Designing a nanobody against a Sphingobacterium DUF4286 family protein

How does a binder cover greasy side chains when charged ones lie right beside them? This site on a DUF4286 family protein from Sphingobacterium poses that problem: its strands display isoleucine, valine and phenylalanine, its loops carry aspartate and glutamate, and a helix adds both polar and nonpolar groups. Burying hydrocarbon is generally favorable, while burying a charge without a partner is costly.

The target sequence is: MYLYNISIIVDDENHQQLINWVKTTWLSKVENEVNFLKMLDTPHEGWTYCVQIITDNKQAIHSFQKDHVSLLQEHIALNYLEKAFIFDSIMEYIVGSSESN

The starting nanobody is: EVQLVESGGGLVQPGGSLRLSCAASGFRFYYAHMGWFRQAPGQEREFVALIAPIGGSTDYSDSARGRFTISRDNAKNTVYLQMNSLKPEDTGVYFCAAIFGVSSNSPVEKEYWGQGTQVTVSS

Predicted complex (target, then binder):
Amino acid sequence: MYLYNISIIVDDENHQQLINWVKTTWLSKVENEVNFLKMLDTPHEGWTYCVQIITDNKQAIHSFQKDHVSLLQEHIALNYLEKAFIFDSIMEYIVGSSESN
Amino acid sequence: EVQLVESGGGLVQPGGSLRLSCAASGFRFYYAHMGWFRQAPGQEREFVALIAPIGGSTDYSDSARGRFTISRDNAKNTVYLQMNSLKPEDTGVYFCAAIFGVSSNSPVEKEYWGQGTQVTVSS
């Protein structure tokens, strides 16, 4: 089982605008079930938000990157260059770490 | 206005050490990849080291790996290059760069350059 995390870091002046687009335009086209979270108590300036996908299929992550993350990257490049940055990670669940049930 | 001001260059003997600094202003330092590049006379500018925004992951050229360390101080808007075990082939002008892309692996969208600082490694 895999977790794919995308962190979206954005400055104070632009965070509401970018996150509204993420919610209303970008995520509305995503078929995958996603977690959408705000990171709290960060040591860095600006705002950090996370979009996460959990899947048994690592190829689904690569498809998501090709079909959806590319559009997020393009939108940030065109509208938020120097104002936002994304970072992603593919993680694998360690056996027994979350199996209470 | 973007400014990148390098310092700490000079003349050093082979095997010696130098620490370069680059003071940055006029952009969001925290969101930039910061890098060091160098150029010897008659050569093209070559990559030396890069440090990512946020988490500060680093990348080095083969010639720099193991000898040079890039670091950043986000509170001071400053990037450093600690150069150890210097060799004559390290001689050149060292340029600080601020590089903006959307993510660590995306194409470079914009770049800013300093004026450079001379490093000379000679007996």
């Amino acid at each position: 089982m895999y977790l794919y995390n995308i962190s979206i870091i954005v400055d104070d002046e632009n965070h509401q605008q970018l996150i509204n687009w993420v919610k209303t335009t970008w995520l509305s086209k995503v078929e995958n079930e996603v977690n959408f979270l705000k990171m709290l108590d960060t040591p860095h300036e600006g705002w950090t938000y996370c979009v996460q996908i959990i899947t048994d299929n690592k190829q689904a992550i690569h498809s998501f990157q090709k079909d959806h993350v590319s559009l997020l990257q393009e939108h940030i490049a065109l509208n938020y260059l120097e104002k936002a940055f994304i970072f992603d990670s593919i993680m694998e669940y360690i056996v027994g770490s979350s199996e209470s049930n | 206005e973007v400014q990148l001001v390098e310092s700490g260059g000079g003349l050093v003997q082979p095997g010696g050490s130098l620490r370069l600094s680059c003071a940055a202003s006029g952009f969001r330092f925290y969101y930039a990849h910061m890098g060091w590049f160098r150029q010897a006379p008659g050569q093209e500018r070559e990559f030396v080291a890069l440090i990512a925004p946020i988490g500060g992951s680093t990348d080095y050229s083969d010639s720099a790996r193991g000898r040079f360390t890039i670091s950043r101080d986000n509170a001071k808007n400053t990037v450093y290059l600690q150069m150890n075990s210097l060799k004559p082939e390290d001689t050149g002008v060292y340029f600080c760069a601020a590089i903006f892309g959307v993510s660590s692996n995306s194409p470079v969208e914009k770049e800013y350059w300093g004026q450079g600082t001379q490093v000379t490694v000679s007996s």

All structures and all shifts in binding described here are computed, and none has been checked by experiment. Each design makes replacements in the incumbent, the best nanobody so far, within its binding loops CDR1, CDR2 and CDR3.

1. What does Phe27Trp/Phe100His do to the starting nanobody, whose Phe27 in CDR1 grazes target Glu82 and whose Phe100 in CDR3 rests against target Leu81 and Glu82? The design is predicted to bind worse. It cannot be placed on the target with confidence, and the effect of the larger ring at 27 cannot be separated from that of the more polar ring at 100.

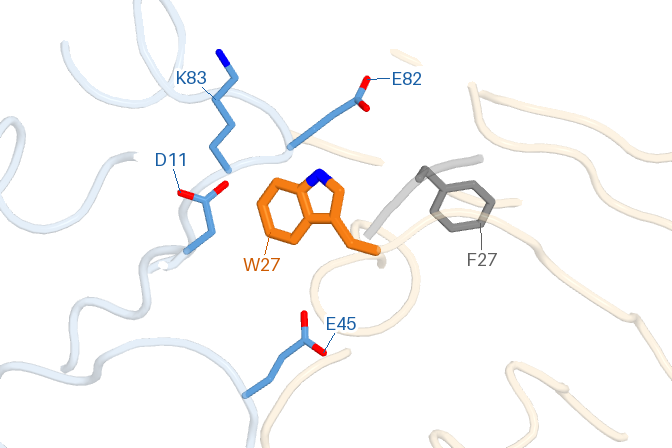
Phe27Trp, with the variant laid onto the incumbent's pose, shows the old side chain in gray, the new one in orange and target Asp11, Glu45, Glu82 and Lys83 in blue. The close-ups each come from a single predicted structure, whose polar contacts are dashed; the discussion ignores those that don't recur across predictions.

2. Binder Tyr31 in CDR1 contacts target Ile9, Val10, Asp11 and Lys83, and hydrogen-bonds to the backbone of Val10 and Asp11. How does Tyr31Asn fare? Predicted affinity falls, and no reliable pose emerges. Asparagine can still form hydrogen bonds, so the missing ring is the likelier cause.

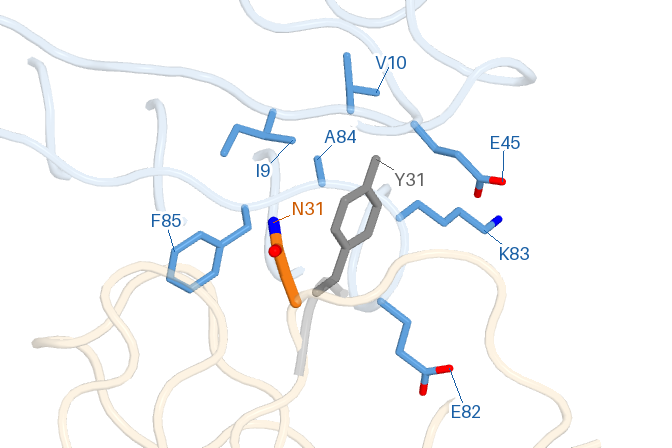
Tyr31Asn is shown with target Ile9, Val10, Glu45, Glu82, Lys83, Ala84 and Phe85.

3. What happens when Phe100Lys puts a positive charge where the binder's ring meets target Leu81 and Glu82? This design is expected to be a weaker binder, and its placement is uncertain. Any attraction to the glutamate apparently fails to repay the loss of the ring.

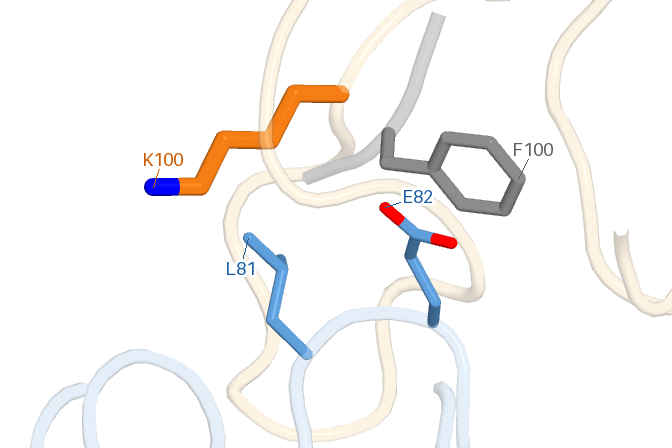
Phe100Lys is laid onto the incumbent's pose beside target Leu81 and Glu82.

4. How about Phe100Met, which offers the same target pair, Leu81 and Glu82, a flexible nonpolar chain? Predicted affinity falls. With no dependable model of the complex, we can only infer that greasiness alone does not substitute for phenylalanine.

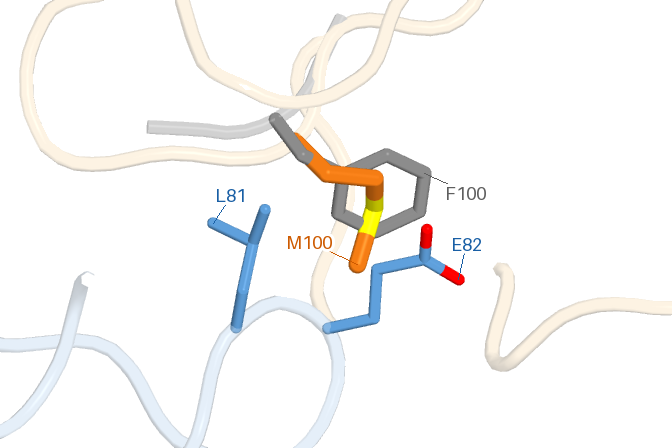
Phe100Met is overlaid on the incumbent's pose with target Leu81 and Glu82.

5. Binder Ser104 in CDR3 only brushes target Phe85 and Ile86. What comes of removing its hydroxyl with Ser104Ala? Predicted affinity holds about level, and the incumbent stays. Alanine makes the same glancing contacts, which suggests that the hydroxyl contributes little.

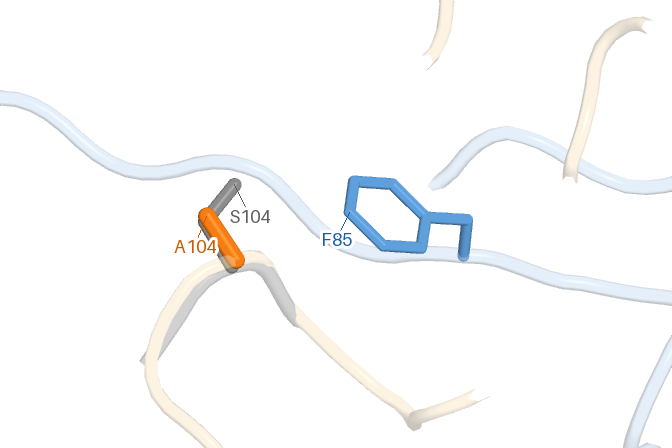
Ser104Ala appears next to target Phe85.

6. And if Ser104Met puts a longer chain in place of that serine, at the fringe of target Phe85 and Ile86? The design is predicted to bind about as well, and serine remains. Methionine settles against Phe85, and binder Ile54 picks up target His44. The cost of ordering a flexible chain may offset the added contact.

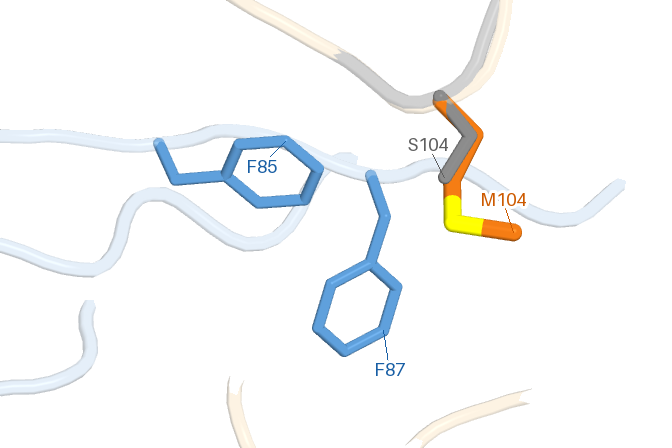
Ser104Met is drawn with target Phe85 and Phe87.

7. What does Phe100Leu do, trading the ring against target Leu81 and Glu82 for a branched hydrocarbon? The nanobody is predicted to bind worse and has no trustworthy pose. Since lysine, methionine and leucine all fall short, the flat shape of phenylalanine probably matters.

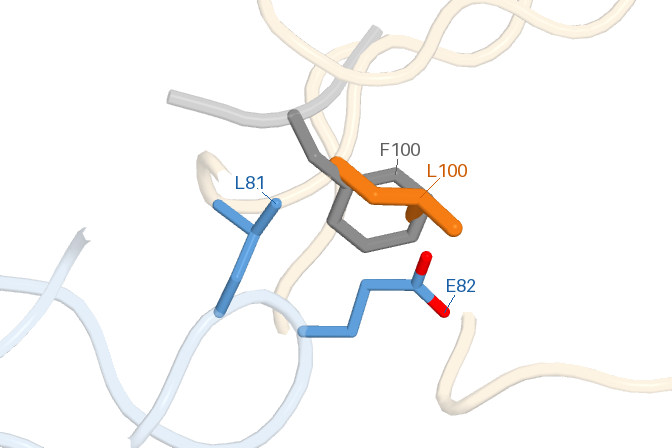
Phe100Leu is superimposed on the incumbent's pose near target Leu81 and Glu82.

8. Binder Ile54 in CDR2 leans on target Ile9. Does moving its branch point with Ile54Leu matter? Predicted affinity is essentially unchanged, so isoleucine stays. Leucine touches target His44 instead, apparently exchanging one modest contact for another.

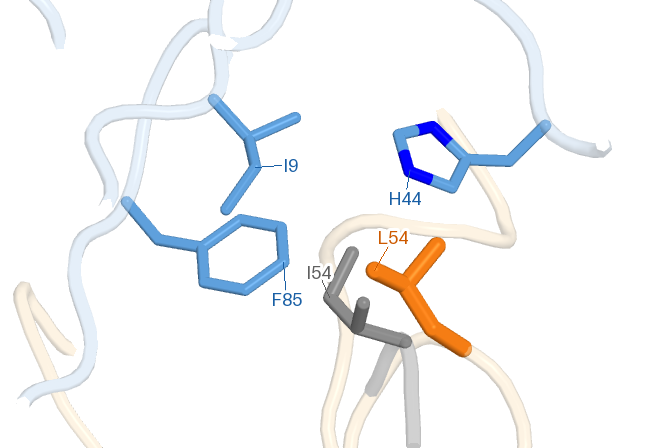
Ile54Leu is shown among target Ile9, His44 and Phe85.

9. Binder Ser103 in CDR3 hydrogen-bonds to target Gln73 and touches Ile86. What follows from Ser103Trp? Predicted affinity rises, and this design becomes the incumbent. Tryptophan gives up that hydrogen bond but lies against target Val69, Gln73 and Ile86, while target Phe85 loses contact with binder His33 and gains binder Ile54. The large side chain probably helps by covering nonpolar surface between helix and strand.

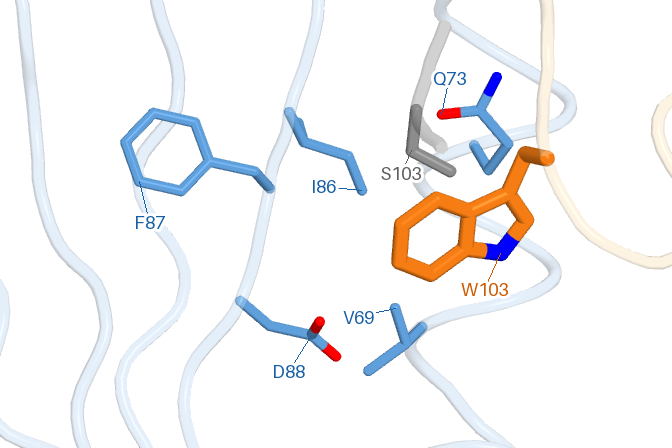
Ser103Trp, with the old binder laid onto the new pose, is shown with target Val69, Gln73, Ile86, Phe87 and Asp88.

10. In this incumbent's CDR1, Tyr30 touches target His44, while Tyr31 contacts target Ile9, Val10, Lys83, Ala84 and Phe85 and hydrogen-bonds to the Asp11 backbone. Where does Tyr30Ser/Tyr31Phe lead? The design is expected to be a stronger binder, and both replacements are carried forward. Ser30 hydrogen-bonds to target Glu45, and Phe31 keeps the ring's neighbors, now resting against Asp11 without the hydrogen bond. A small donor plausibly suits the acidic loop and a plain ring the nonpolar patch, but neither can be credited alone.

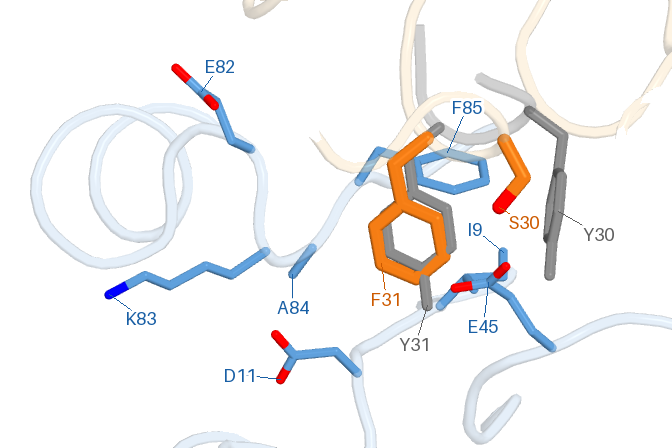
Tyr30Ser/Tyr31Phe appears with target Ile9, Asp11, Glu45, Glu82, Lys83, Ala84 and Phe85.

11. Binder Pro53 in CDR2 sits against target Phe85. What is the effect of Pro53Met? The design is predicted to bind worse. Methionine still meets Phe85, but the pose shifts: binder Arg28 loses its salt bridge to target Asp11, and binder Ile54 and Phe100 leave target His44 and Leu81, respectively. Binder Val102 gains target Ile76, Ala77 and a backbone hydrogen bond with Ile86. Proline's rigidity may help keep the loops seated.

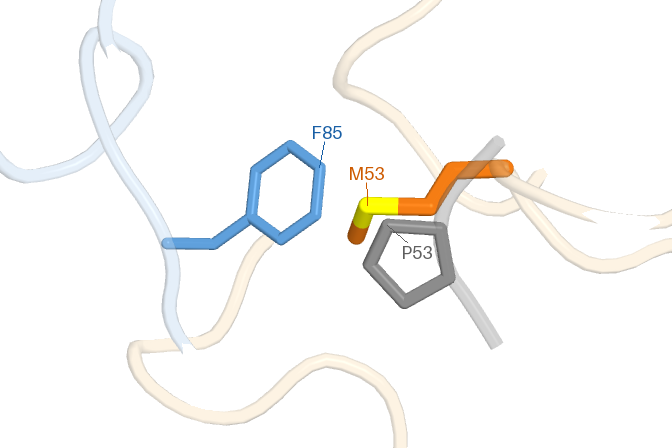
Pro53Met is drawn beside target Phe85.

12. Binder Arg28 in CDR1 lies against target Asp11 and forms salt bridges with it and Glu45. How does Arg28Pro compare? Predicted affinity falls. Proline touches target Glu82 instead, binder Ile54 gains target Ile9, binder Val102 gains target Ile76 and Ala77, and binder Phe100 loses target Leu81. The added packing seemingly cannot make up for leaving the acidic loops without their positive partner.

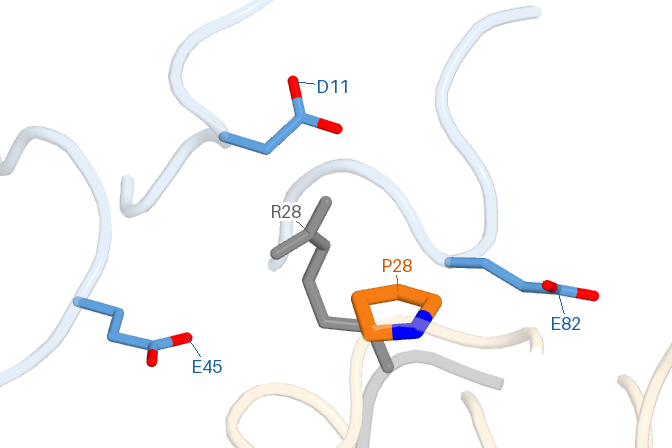
Arg28Pro is shown with target Asp11, Glu45 and Glu82.

13. What does Ser106Phe do in CDR3, where the serine just skims target Ala77? The design is expected to bind about as well as the incumbent, which stays. The ring reaches target Ser70 and Glu74, polar residues that probably offer it little reward.

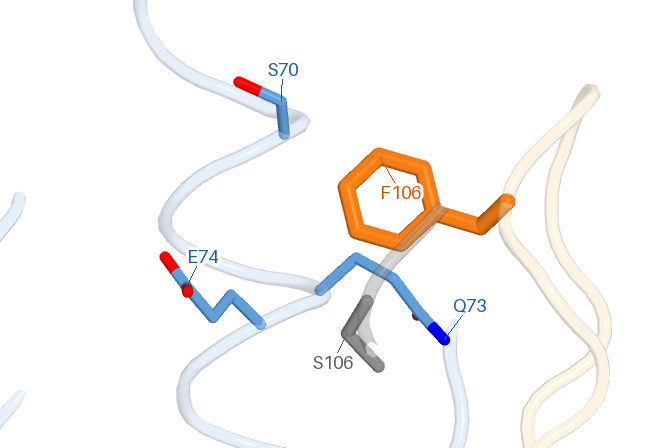
Ser106Phe, with the old binder laid onto the new pose, appears beside target Ser70, Gln73 and Glu74.

14. In the present incumbent, His33 in CDR1 has no consistent contact with the target, and Trp103 rests on target Gln73. What results from His33Phe/Trp103Ser? A weaker binder is expected. Phe33 finds no steady partner either, and Ser103 hydrogen-bonds to Gln73 and touches target Ile86. Binder Val102 and Phe100 change contacts as in design 11. Design 9 points to the lost tryptophan as the likely cause, though His33Phe may contribute.

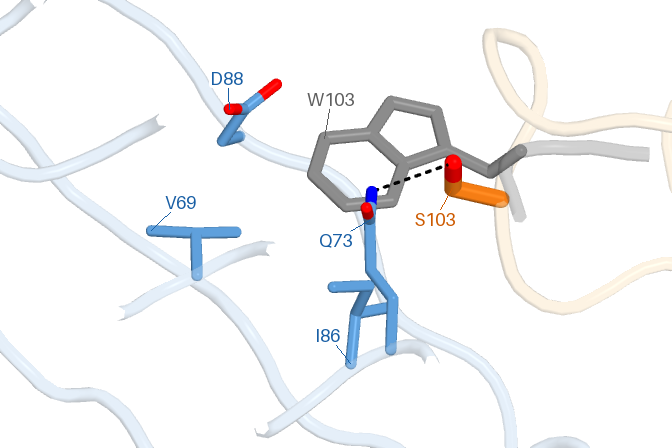
Trp103Ser is drawn with target Val69, Gln73, Ile86 and Asp88.

15. What if Trp103Leu swaps the ring on target Gln73 for a medium-sized aliphatic chain? Predicted affinity stays about the same, and tryptophan is retained. Leucine contacts target Ile86 and Phe87, and the same changes at binder Val102 and Phe100 recur. Taken with the serine results, this suggests that position 103 needs nonpolar bulk more than aromaticity.

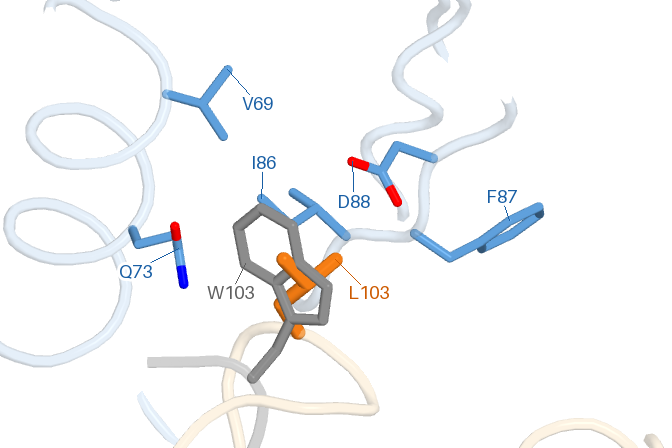
Trp103Leu is shown among target Val69, Gln73, Ile86, Phe87 and Asp88.

16. Binder Gly101 in CDR3 makes only faint contact with target Leu81. How does Gly101Arg fare? It is predicted to bind better and becomes the incumbent. Arginine merely grazes target Phe85. Binder Val102 gains target Ile76, Ala77 and the backbone hydrogen bond with Ile86, while binder Phe100 loses Leu81. Those shifts also accompany designs 11, 14 and 15, so the contacts do not explain the gain. Replacing glycine may stiffen the loop, or the charge may suit this acidic target.

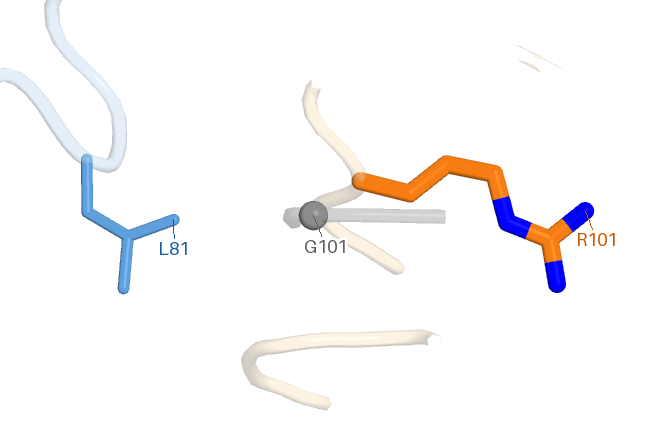
Gly101Arg appears next to target Leu81.

17. Binder Phe31 nestles among target Ile9, Val10, Asp11, Lys83, Ala84 and Phe85. What happens with another hydrophobic residue, in Phe31Ile? Predicted affinity falls sharply, and the complex can no longer be modelled with confidence. Tyrosine and phenylalanine both support a pose here whereas asparagine and isoleucine do not, so this patch probably calls for an aromatic ring.

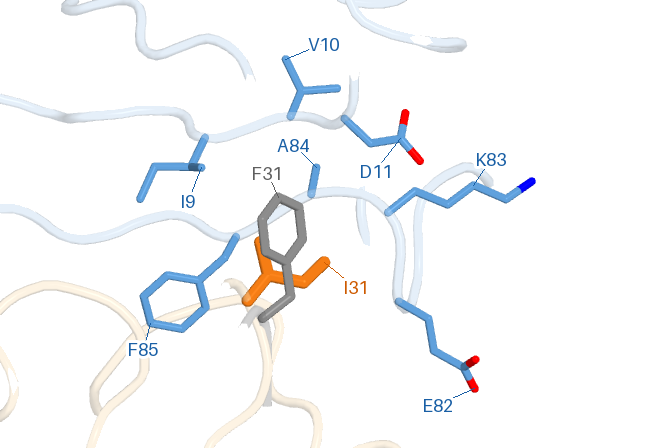
Phe31Ile is drawn with target Ile9, Val10, Asp11, Glu82, Lys83, Ala84 and Phe85.

18. Binder Ile54 now touches target His44 and Phe85. What does Ile54Phe do beside these rings? The design is predicted to bind worse. Phenylalanine keeps His44 and reaches target Ile9 but loses Phe85. Since leucine is tolerated in design 8, also without touching Phe85, the ring's size or stiffness may be the trouble.

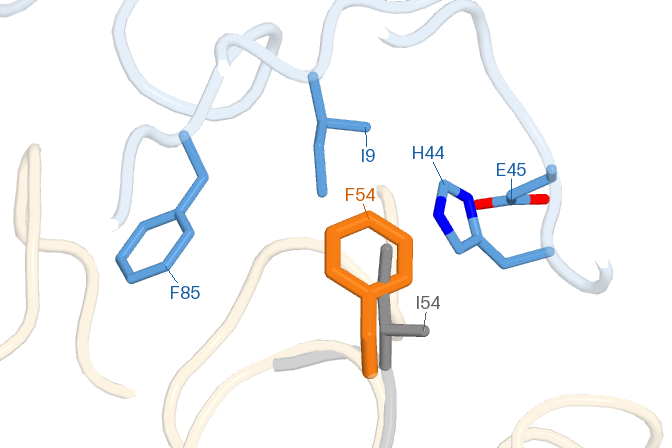
Ile54Phe is shown with target Ile9, His44, Glu45 and Phe85.

19. With binder Phe100 now resting only on target Glu82, how does Phe100Lys fare in this setting? It is expected to be a far weaker binder, with no reliable placement on the target. As in design 3, an opposite charge does not replace the ring, which may support the shape of CDR3 as well as covering the glutamate's hydrocarbon stem.

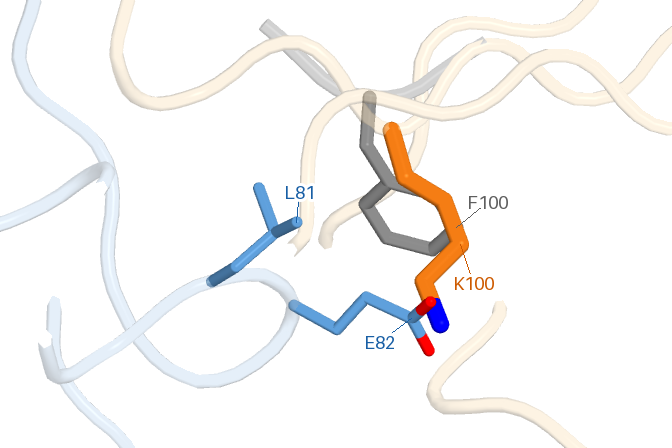
Phe100Lys is laid onto the incumbent's pose near target Leu81 and Glu82.

The best of the series is design 16, which carries Tyr30Ser/Tyr31Phe/Gly101Arg/Ser103Trp and is predicted to bind far better than the start. Its sequence is: EVQLVESGGGLVQPGGSLRLSCAASGFRFSFAHMGWFRQAPGQEREFVALIAPIGGSTDYSDSARGRFTISRDNAKNTVYLQMNSLKPEDTGVYFCAAIFRVWSNSPVEKEYWGQGTQVTVSS

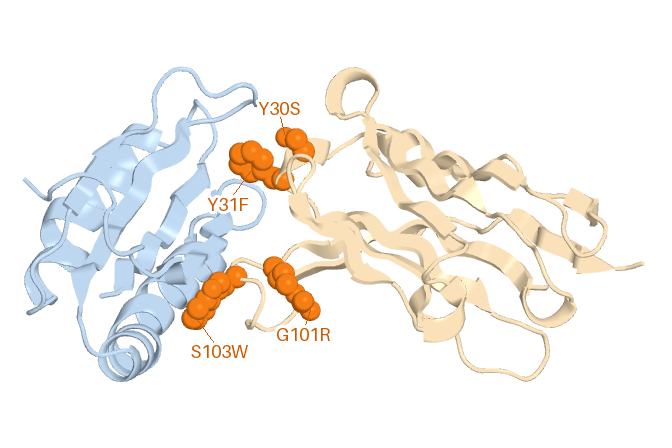
The whole final complex shows the target in pale blue and the binder in pale orange, with the side chains that differ from the start as orange spheres.

What, then, does this target want? The predictions favor aromatic rings at binder positions 31 and 100, the first on the patch around target Ile9 and Phe85, the second against target Glu82. They also favor nonpolar bulk at 103, either tryptophan or leucine. In the confidently modelled final complex, binder Trp103 contacts target Gln65, Val69, Gln73 and Ile86 and hydrogen-bonds to Asp88, while binder Val102 lies against the helix and pairs its backbone with that of target Ile86.

Around this core, the predictions favor polar partners for the acidic loops: binder Arg28 for target Asp11 and Glu45, and binder Ser30, assessed only together with Phe31, for Glu45. Binder Tyr112 hydrogen-bonds to target Glu82 and binder Glu109 touches target Ala77 and Leu81, though these, like Val102, are never varied. In the binder's CDR2, proline is favored at 53 and isoleucine or leucine at 54. Arginine is preferred to glycine at 101 for unclear reasons, and added bulk at 104 or 106 brings no predicted gain. The replacements to avoid are methionine at 53, phenylalanine at 54, proline at 28 and, above all, those that remove the ring at 31 or 100.